# Mutational analysis of a minibinder against an AAA domain protein

The target was an AAA domain protein from an uncultured bacterium.

Target sequence: MKLLLGFIGEINSGKDTAAEYLVNKYGAYHIRQSHILDEILGVLGIEVSRRNEIDLGMALRSAFGADTVGKAVEKRLKQSDADIRVVQGIRFQEEFDIIQGMGAKMVYITAPSDMRYERSNKRREKSDDGQQTFTEFTATEKTEPTEVGIPMLGAQADVRICNDGDLDHLYQQLEQLIHGKSNEKN

Starting binder sequence: SRLTPKEQYEQAKIENANYALEKMGVDKELIELYIETMRKIFNSKTKEEKERLADKLQEILEEIVRRKQ

Folding the sequences together gives this model.
């Protein structure tokens, strides 16, 4: 049985961890939209960076249409025969619609903001970046253009996974998702 | 003048929100309030104003979700 999943989630929600679990345990095909942008940047000899990914994405959107990157992701997904395929990095509605239109189950992976805050500060501690207050973290997360639309996409998702425990809790929810695709309707 | 890439990104997000809310059948008044709040977030200059507007945006989204139930 083939399963296509689209992951939506806030920074530090655990969506990367969820995707890696499926790759490691089930051999899932995993694609991020940024992989396509990074390949194009590489062909052009332009440094791969978050800023350059954003600039390239907006240029492509302006020249060829709002669904251009989403169609590229769709093409990559159609080329894979994996039993489980996972799309990550969905930030625009056009991408959400294309992936959902392929029959994907759209999954909102979220976590309480205090837990996401703690994870963010642990990462900053390791990198010697300055620590944030909770207020600074939530304001940044909710107001950055790349992040501001995530709750709206989450509200449209088919499934919600709350990563509010340890890794085993997250993995159990992923196993339920994988095994629940043949459930009785109604 | 031309929009910077950041401003283009912000506009794309506003267009996305408007489209999604219309597709969800949300009342025009709530759509306008949501979009206005997003524009204010992108134009705000202080952390305090950004946080206040972000809280407001979340409250509007919660109301939208409640009305769908």
């Amino acid at each position: 049985m083939k399963l296509l999943l689209g992951f939506i989630g806030e920074i530090n929600s655990g969506k990367d961890t969820a995707a890696e679990y499926l790759v490691n345990k089930y051999g899932a095909y995993h694609i991020r939209q940024s992989h396509i942008l990074d390949e194009i940047l590489g062909v052009l000899g332009i440094e791969v960076s978050r800023r350059n990914e954003i600039d390239l994405g907006m240029a492509l959107r302006s020249a060829f249409g709002a669904d251009t990157v989403g169609k590229a992701v769709e093409k990559r997904l159609k080329q894979s025969d994996a039993d489980i395929r996972v799309v990550q990095g969905i930030r625009f509605q056009e991408e959400f619609d294309i992936i959902q239109g392929m029959g994907a189950k759209m999954v909102y992976i979220t976590a309480p903001s205090d837990m996401r805050y703690e994870r963010s500060n642990k990462r900053r501690e390791k990198s010697d970046d300055g620590q944030q207050t909770f207020t600074e973290f939530t304001a940044t997360e909710k107001t950055e253009p790349t992040e501001v639309g995530i709750p709206m996409l989450g509200a449209q998702a088919d499934v919600r996974i709350c990563n509010d425990g340890d890794l085993d809790h997250l993995y159990q929810q992923l196993e339920q998702l994988i095994h629940g695709k043949s459930n009785e309707k109604n | 003048s031309r929009l910077t890439p950041k401003e283009q990104y912000e506009q794309a997000k506003i267009e996305n929100a408007n489209y999604a809310l219309e597709k969800m059948g949300v009342d025009k008044e709530l759509i306008e309030l949501y979009i206005e709040t997003m524009r204010k977030i992108f134009n705000s200059k202080t952390k305090e104003e950004k946080e206040r507007l972000a809280d407001k945006l979340q409250e509007i989204l919660e109301e939208i979700v409640r009305r769908k139930q």

All structures and binding outcomes reported here were computed, not measured.

## 1. L21V+Y34W+Q58E

Introduced into the parent, the best design to date, L21V+Y34W+Q58E severely impaired predicted binding. Binder L21 and Y34 had rested against target M152, while binder Q58 had grazed target P151. No reliable complex was obtained, and the loss could not be assigned to one mutation.

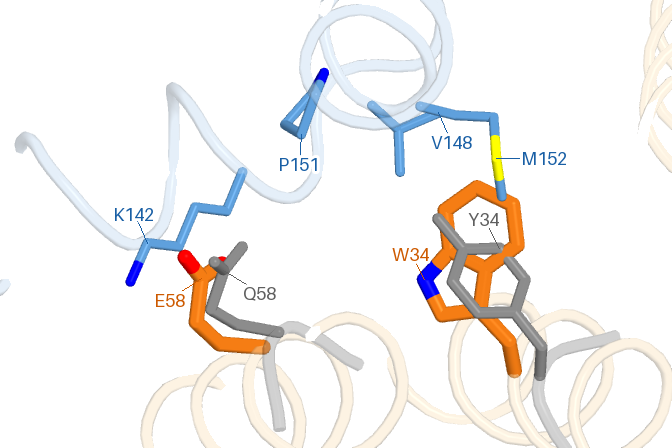
Y34W and Q58E overlaid on the parent pose near target K142, V148, P151 and M152, with old side chains gray, new ones orange and target residues blue. Only one of the repeated predictions is pictured each time, with dashes for its possible hydrogen bonds; the text counts only contacts that most of the models share.

## 2. K13A+K23F+D55A

After K13A+K23F+D55A, the binder was predicted to hold the target far more loosely than the parent did. Binder K13 had touched target F92 and hydrogen-bonded to the R91 backbone, while binder K23 and D55 had formed salt bridges with target D97 and K142, respectively. The replacements could make none of these polar bonds, and no dependable pose emerged.

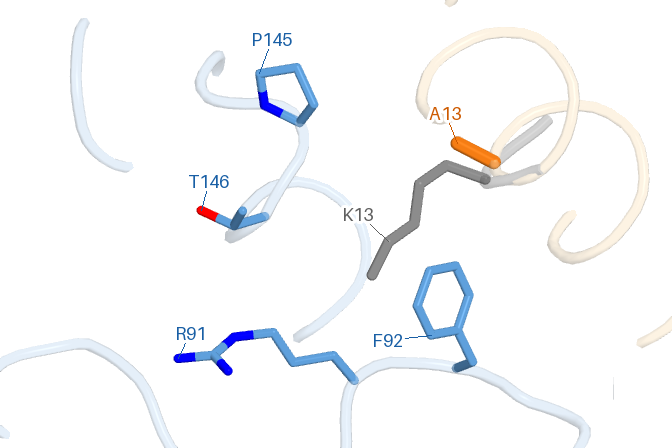
K13A overlaid on the parent pose near target R91, F92, P145 and T146.

## 3. N16H

With N16H, modelled binding deteriorated sharply. Binder N16, in helix 1, had lain against target F92 and Q93, hydrogen-bonding to the Q93 backbone and to E94. The variant could not be placed reliably, perhaps because a bulkier ring could not reproduce the amide's bonds in this arrangement.

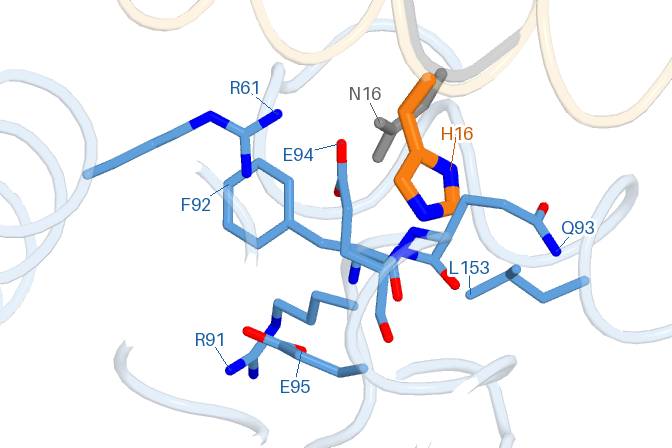
N16H overlaid on the parent pose near target R61, F92, Q93 and E94.

## 4. K13L

K13L gave a gain in predicted affinity and became the new parent. Leucine surrendered the hydrogen bond to the target R91 backbone but kept the contact with F92 and added P145. A nonpolar side chain probably suited these aromatic and proline rings better than a charged one. Elsewhere, binder Q8 reached target M58, and binder F42 left target P145.

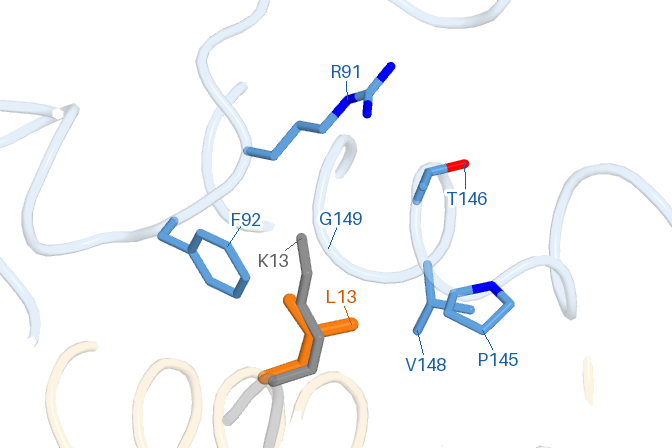
K13L beside target R91, F92, P145 and V148.

## 5. Y9E

With Y9E, the complex was expected to form less readily. Binder Y9, in helix 1, had spanned target I54, M58, F92, P145 and T146. Glutamate retained only P145 and formed a salt bridge with target R51, but lay near the like charge of target D55.

The pose shifted: binder P5, Q8 and A12 lost contacts, while binder Y19 gained target E94 and binder A20 and K23 gained target Q93. These gains apparently fell short of replacing the lost packing, and the parent was kept.

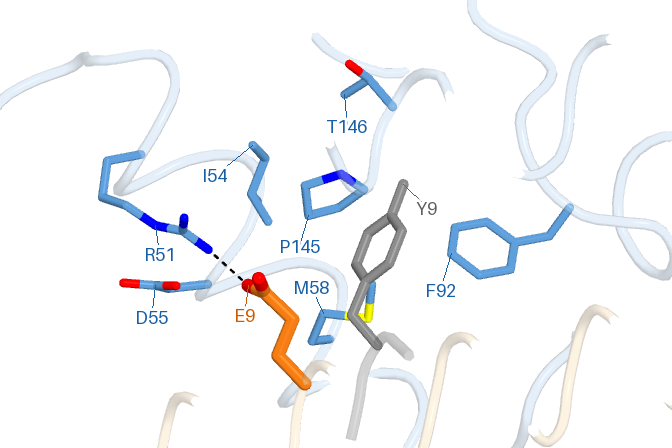
Y9E beside target R51, I54, D55, M58, F92 and P145.

## 6. A20R+M24F+Y34W

A20R+M24F+Y34W was predicted to bind far more weakly than the parent. Binder A20 and Y34 had contacted target M152, and binder M24 had brushed target M152 and Q156. No credible pose was found. Enlarging all three may have crowded this surface, although no single cause was isolated.

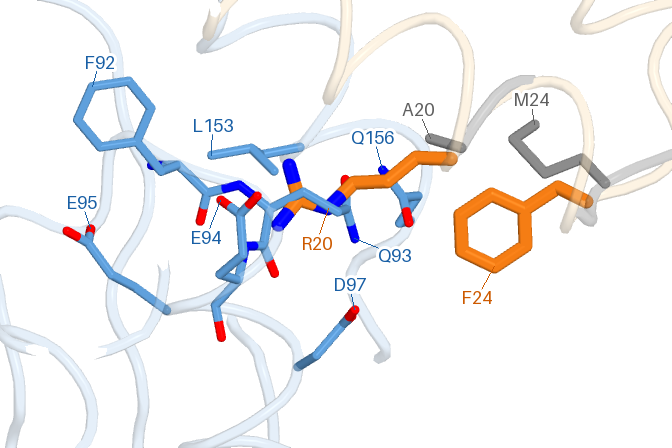
A20R and M24F overlaid on the parent pose near target Q93, D97, L153 and Q156.

## 7. L61F

Swapped into the parent, L61F greatly impaired computed binding. In binder helix 3, phenylalanine met target P151 and M152 just as leucine had, while binder P5 and Q8 lost target D55 and M58. The local contacts did not explain so large a decline.

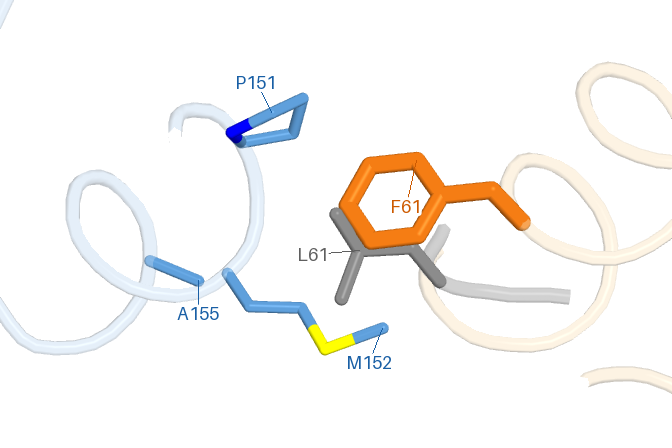
L61F beside target P151, M152 and A155.

## 8. N16Q+E48K+L61A

After N16Q+E48K+L61A, the modelled hold on the target was much looser. Binder E48 had made no lasting target contact. The other mutations lengthened the amide bonded to target Q93 and E94 and trimmed the side chain covering target P151 and M152. Either might have mattered, but no reliable pose was available to judge.

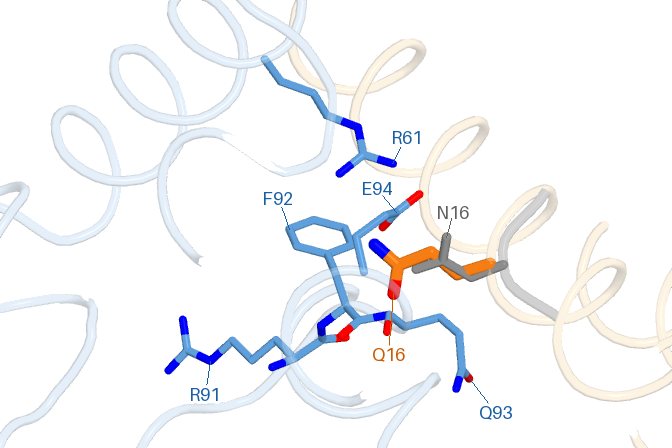
N16Q overlaid on the parent pose near target R61, F92, Q93 and E94.

## 9. N16H

When N16H was made in the parent carrying L13, predicted binding deteriorated steeply. Binder N16 had still been hydrogen-bonded to target Q93 and E94, and the variant again lacked a dependable pose. L13 alone was evidently insufficient to accommodate histidine.

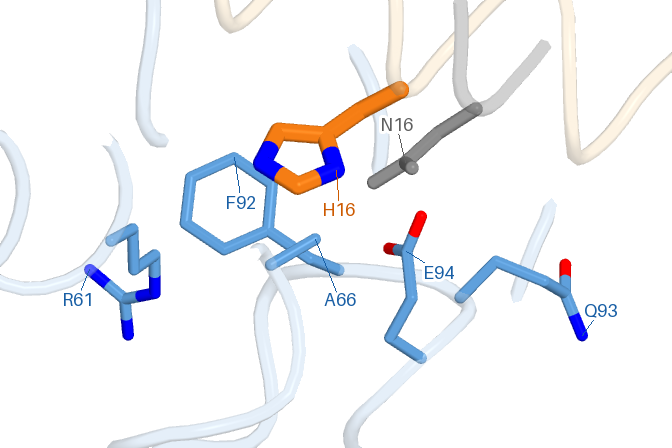
N16H beside target R61, A66, F92, Q93 and E94.

## 10. L21I

L21I brought a large loss in predicted affinity. Leucine in binder helix 1 had touched target M152, whereas isoleucine made no stable target contact. The pose moved, giving binder Y19 a hydrogen bond to target D97 but separating binder P5, Q8 and Y9 from target D55, M58 and I54. Branching nearer the backbone, a feature shared with the earlier valine, may have fitted poorly here.

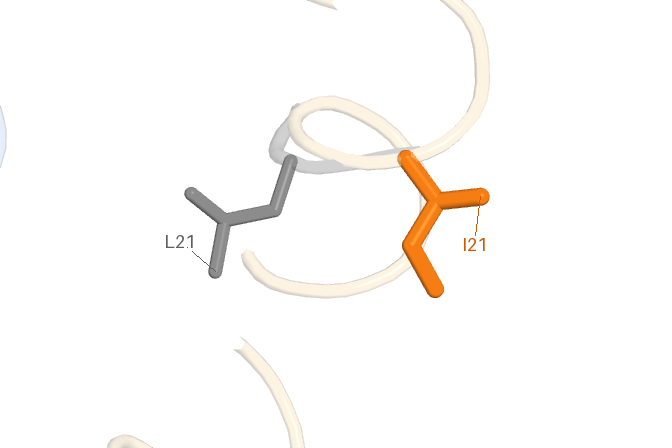
L21I, with the parent overlaid on the new pose and no target residue near enough to draw.

## 11. Y9N

With Y9N, the complex was expected to form far less readily, and no convincing pose was obtained. Asparagine probably offered neither tyrosine's broad cover of target I54, M58, F92 and P145 nor glutamate's partly compensating salt bridge to target R51.

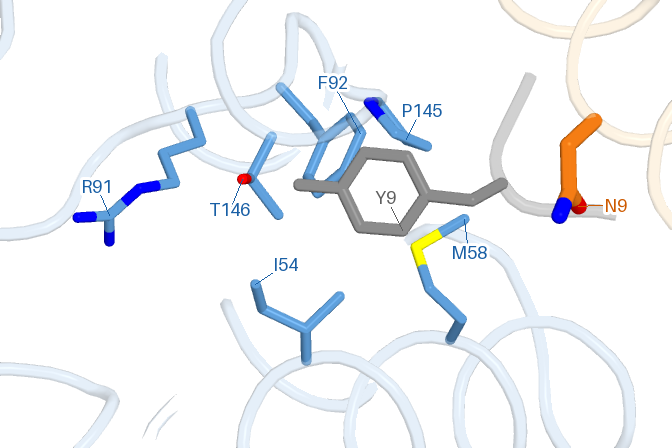
Y9N beside target I54, M58, F92, P145 and T146.

## 12. F42L+E51M+A54V

F42L+E51M+A54V was much weaker than the parent in predicted binding. Binder position 42, in helix 2, lost target V148. In helix 3, M51 kept target A139 and added K142, which binder position 54 also continued to touch. The pose shifted, and binder P5, Q8 and Y9 lost contacts. The mutations' separate contributions remained unresolved.

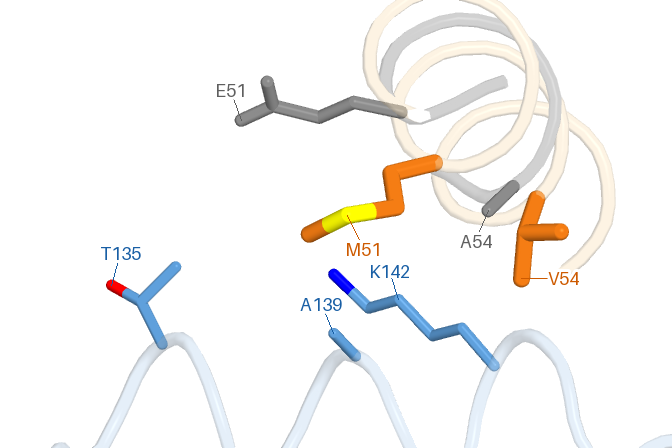
E51M and A54V near target T135, A139 and K142, with the parent overlaid on the new pose.

## 13. P5L+N16Q+A54L

Introducing P5L+N16Q+A54L strongly impaired modelled binding. The binder adopted a different pose, in which position 5 left target D55 and M58. Binder Q16 lay against target M58 and P145, without the former hydrogen bonds to Q93 and E94. Binder L54 extended from target K142 to T138 and A139, so wider local packing accompanied a poorer interface overall.

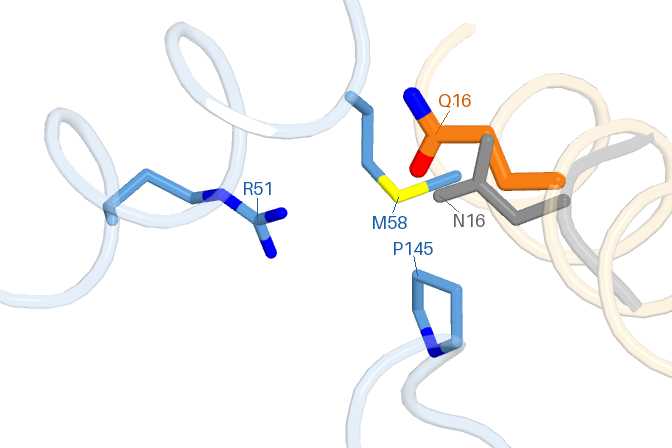
N16Q near target R51, M58 and P145, with the parent overlaid on the new pose.

## 14. Y9W

After Y9W, the binder was predicted to hold the target much more loosely. Tryptophan retained target M58, F92 and P145 but lost I54 and T146. Aromatic character alone was thus insufficient, and tyrosine's shape probably matched this surface better.

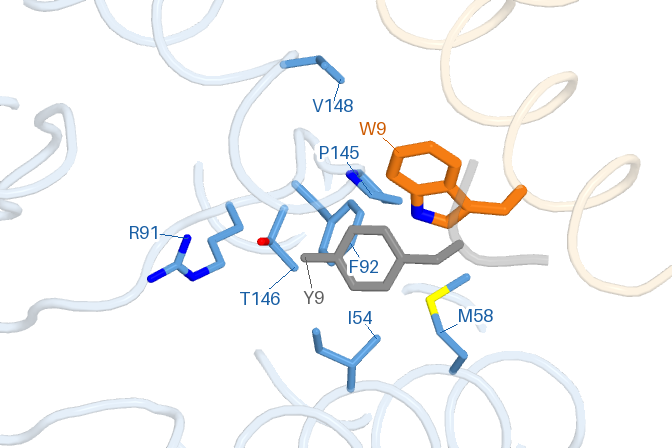
Y9W beside target I54, M58, F92, P145 and T146.

## 15. Q8R+R39K+L61A

With Q8R+R39K+L61A, computed binding deteriorated markedly. Binder Q8 had touched target M58, binder L61 had covered target P151 and M152, and binder R39 had lacked a consistent partner. No trustworthy pose emerged. Both variants containing L61A had fared badly, which suggested a need for bulk there, although it was never tested alone.

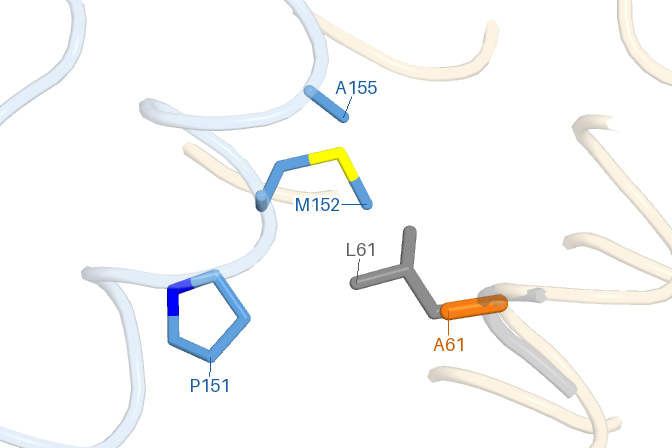
L61A overlaid on the parent pose near target P151, M152 and A155.

## 16. Y9E+N16H+L61F

Y9E+N16H+L61F gave a gain in predicted affinity and became the parent. Binder E9 again exchanged most of tyrosine's packing for a salt bridge with target R51, keeping target P145 and remaining near target D55. Binder H16 touched target F92 without asparagine's hydrogen bonds, and binder F61 retained target P151 and M152. In the shifted pose, binder Y19, K23 and M24 gained target E94, Q93 and M152, respectively, while binder P5, Q8 and A12 lost contacts.

Each mutation alone had lowered predicted binding in the same parent, so the benefit belonged to the combination. The shift resembled that seen with Y9E and may have made room for the new rings.

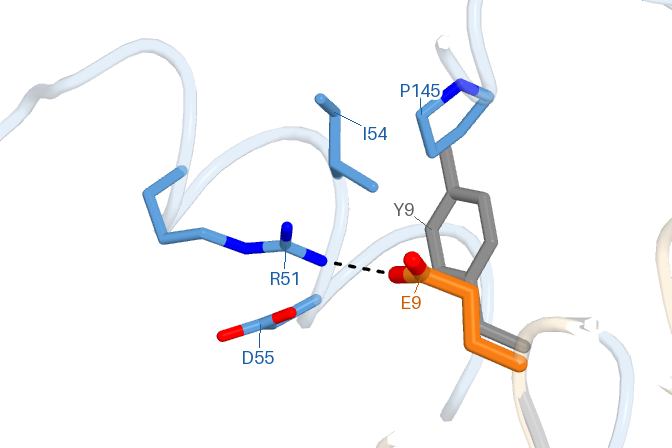
Y9E near target R51, I54, D55 and P145, with the parent overlaid on the new pose.

## 17. L57F

With L57F, the complex was expected to form much less readily. Binder L57, in helix 3, had leaned against target K142. The variant had no reliable pose, possibly because the larger, rigid ring did not fit there, and it was discarded.

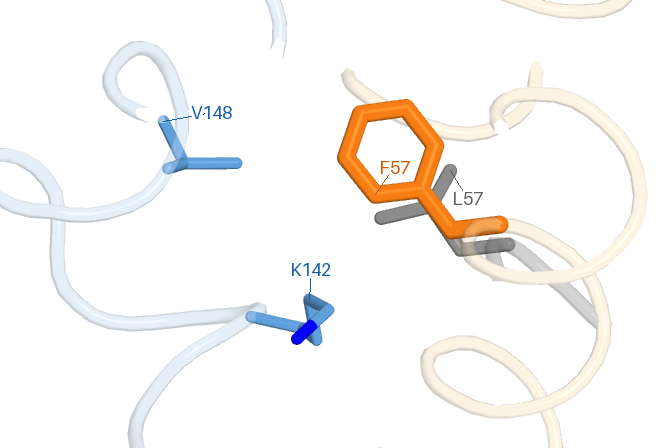
L57F beside target K142 and V148.

## Final design and requirements of the target

The best design carried Y9E+K13L+N16H+L61F. Its predicted binding far exceeded that of the starting binder, and its interface was modelled with confidence.

Final binder sequence: SRLTPKEQEEQALIEHANYALEKMGVDKELIELYIETMRKIFNSKTKEEKERLADKLQEIFEEIVRRKQ

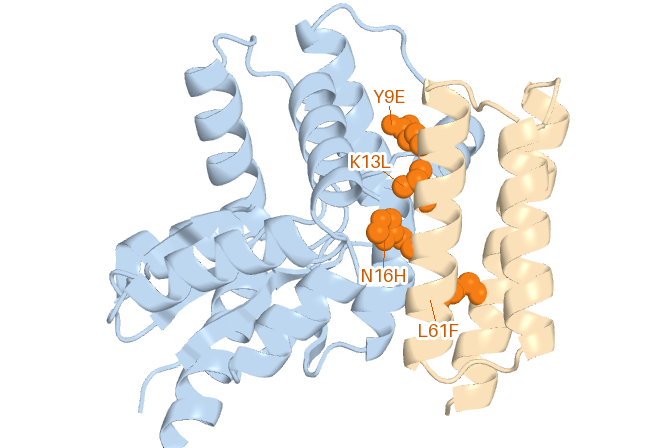
The final complex, with the target pale blue, the binder pale orange and side chains differing from the start as orange spheres.

The predictions favored nonpolar cover of two target patches. Target M58, F92 and P145 were met by binder L13, the only mutation beneficial alone. Target M152 was surrounded by binder A17, A20, L21, M24, Y34 and F61, the last also covering target P151. Opposite charges complemented this packing, with binder E9, K23 and K47 pairing with target R51, D97 and E136, although these bridges were not shown to be individually necessary. Binder A54, L57 and Q58 lined target K142.

Binder positions 9, 16 and 61 were best treated as a set: the predictions favored glutamate, histidine and phenylalanine together, and otherwise the original tyrosine, asparagine and leucine. They disfavored making those swaps singly, as well as asparagine or tryptophan at binder position 9, isoleucine at 21 and phenylalanine at 57. Even chemically conservative replacements were costly, suggesting that this target required a close match in side-chain shape as well as chemistry.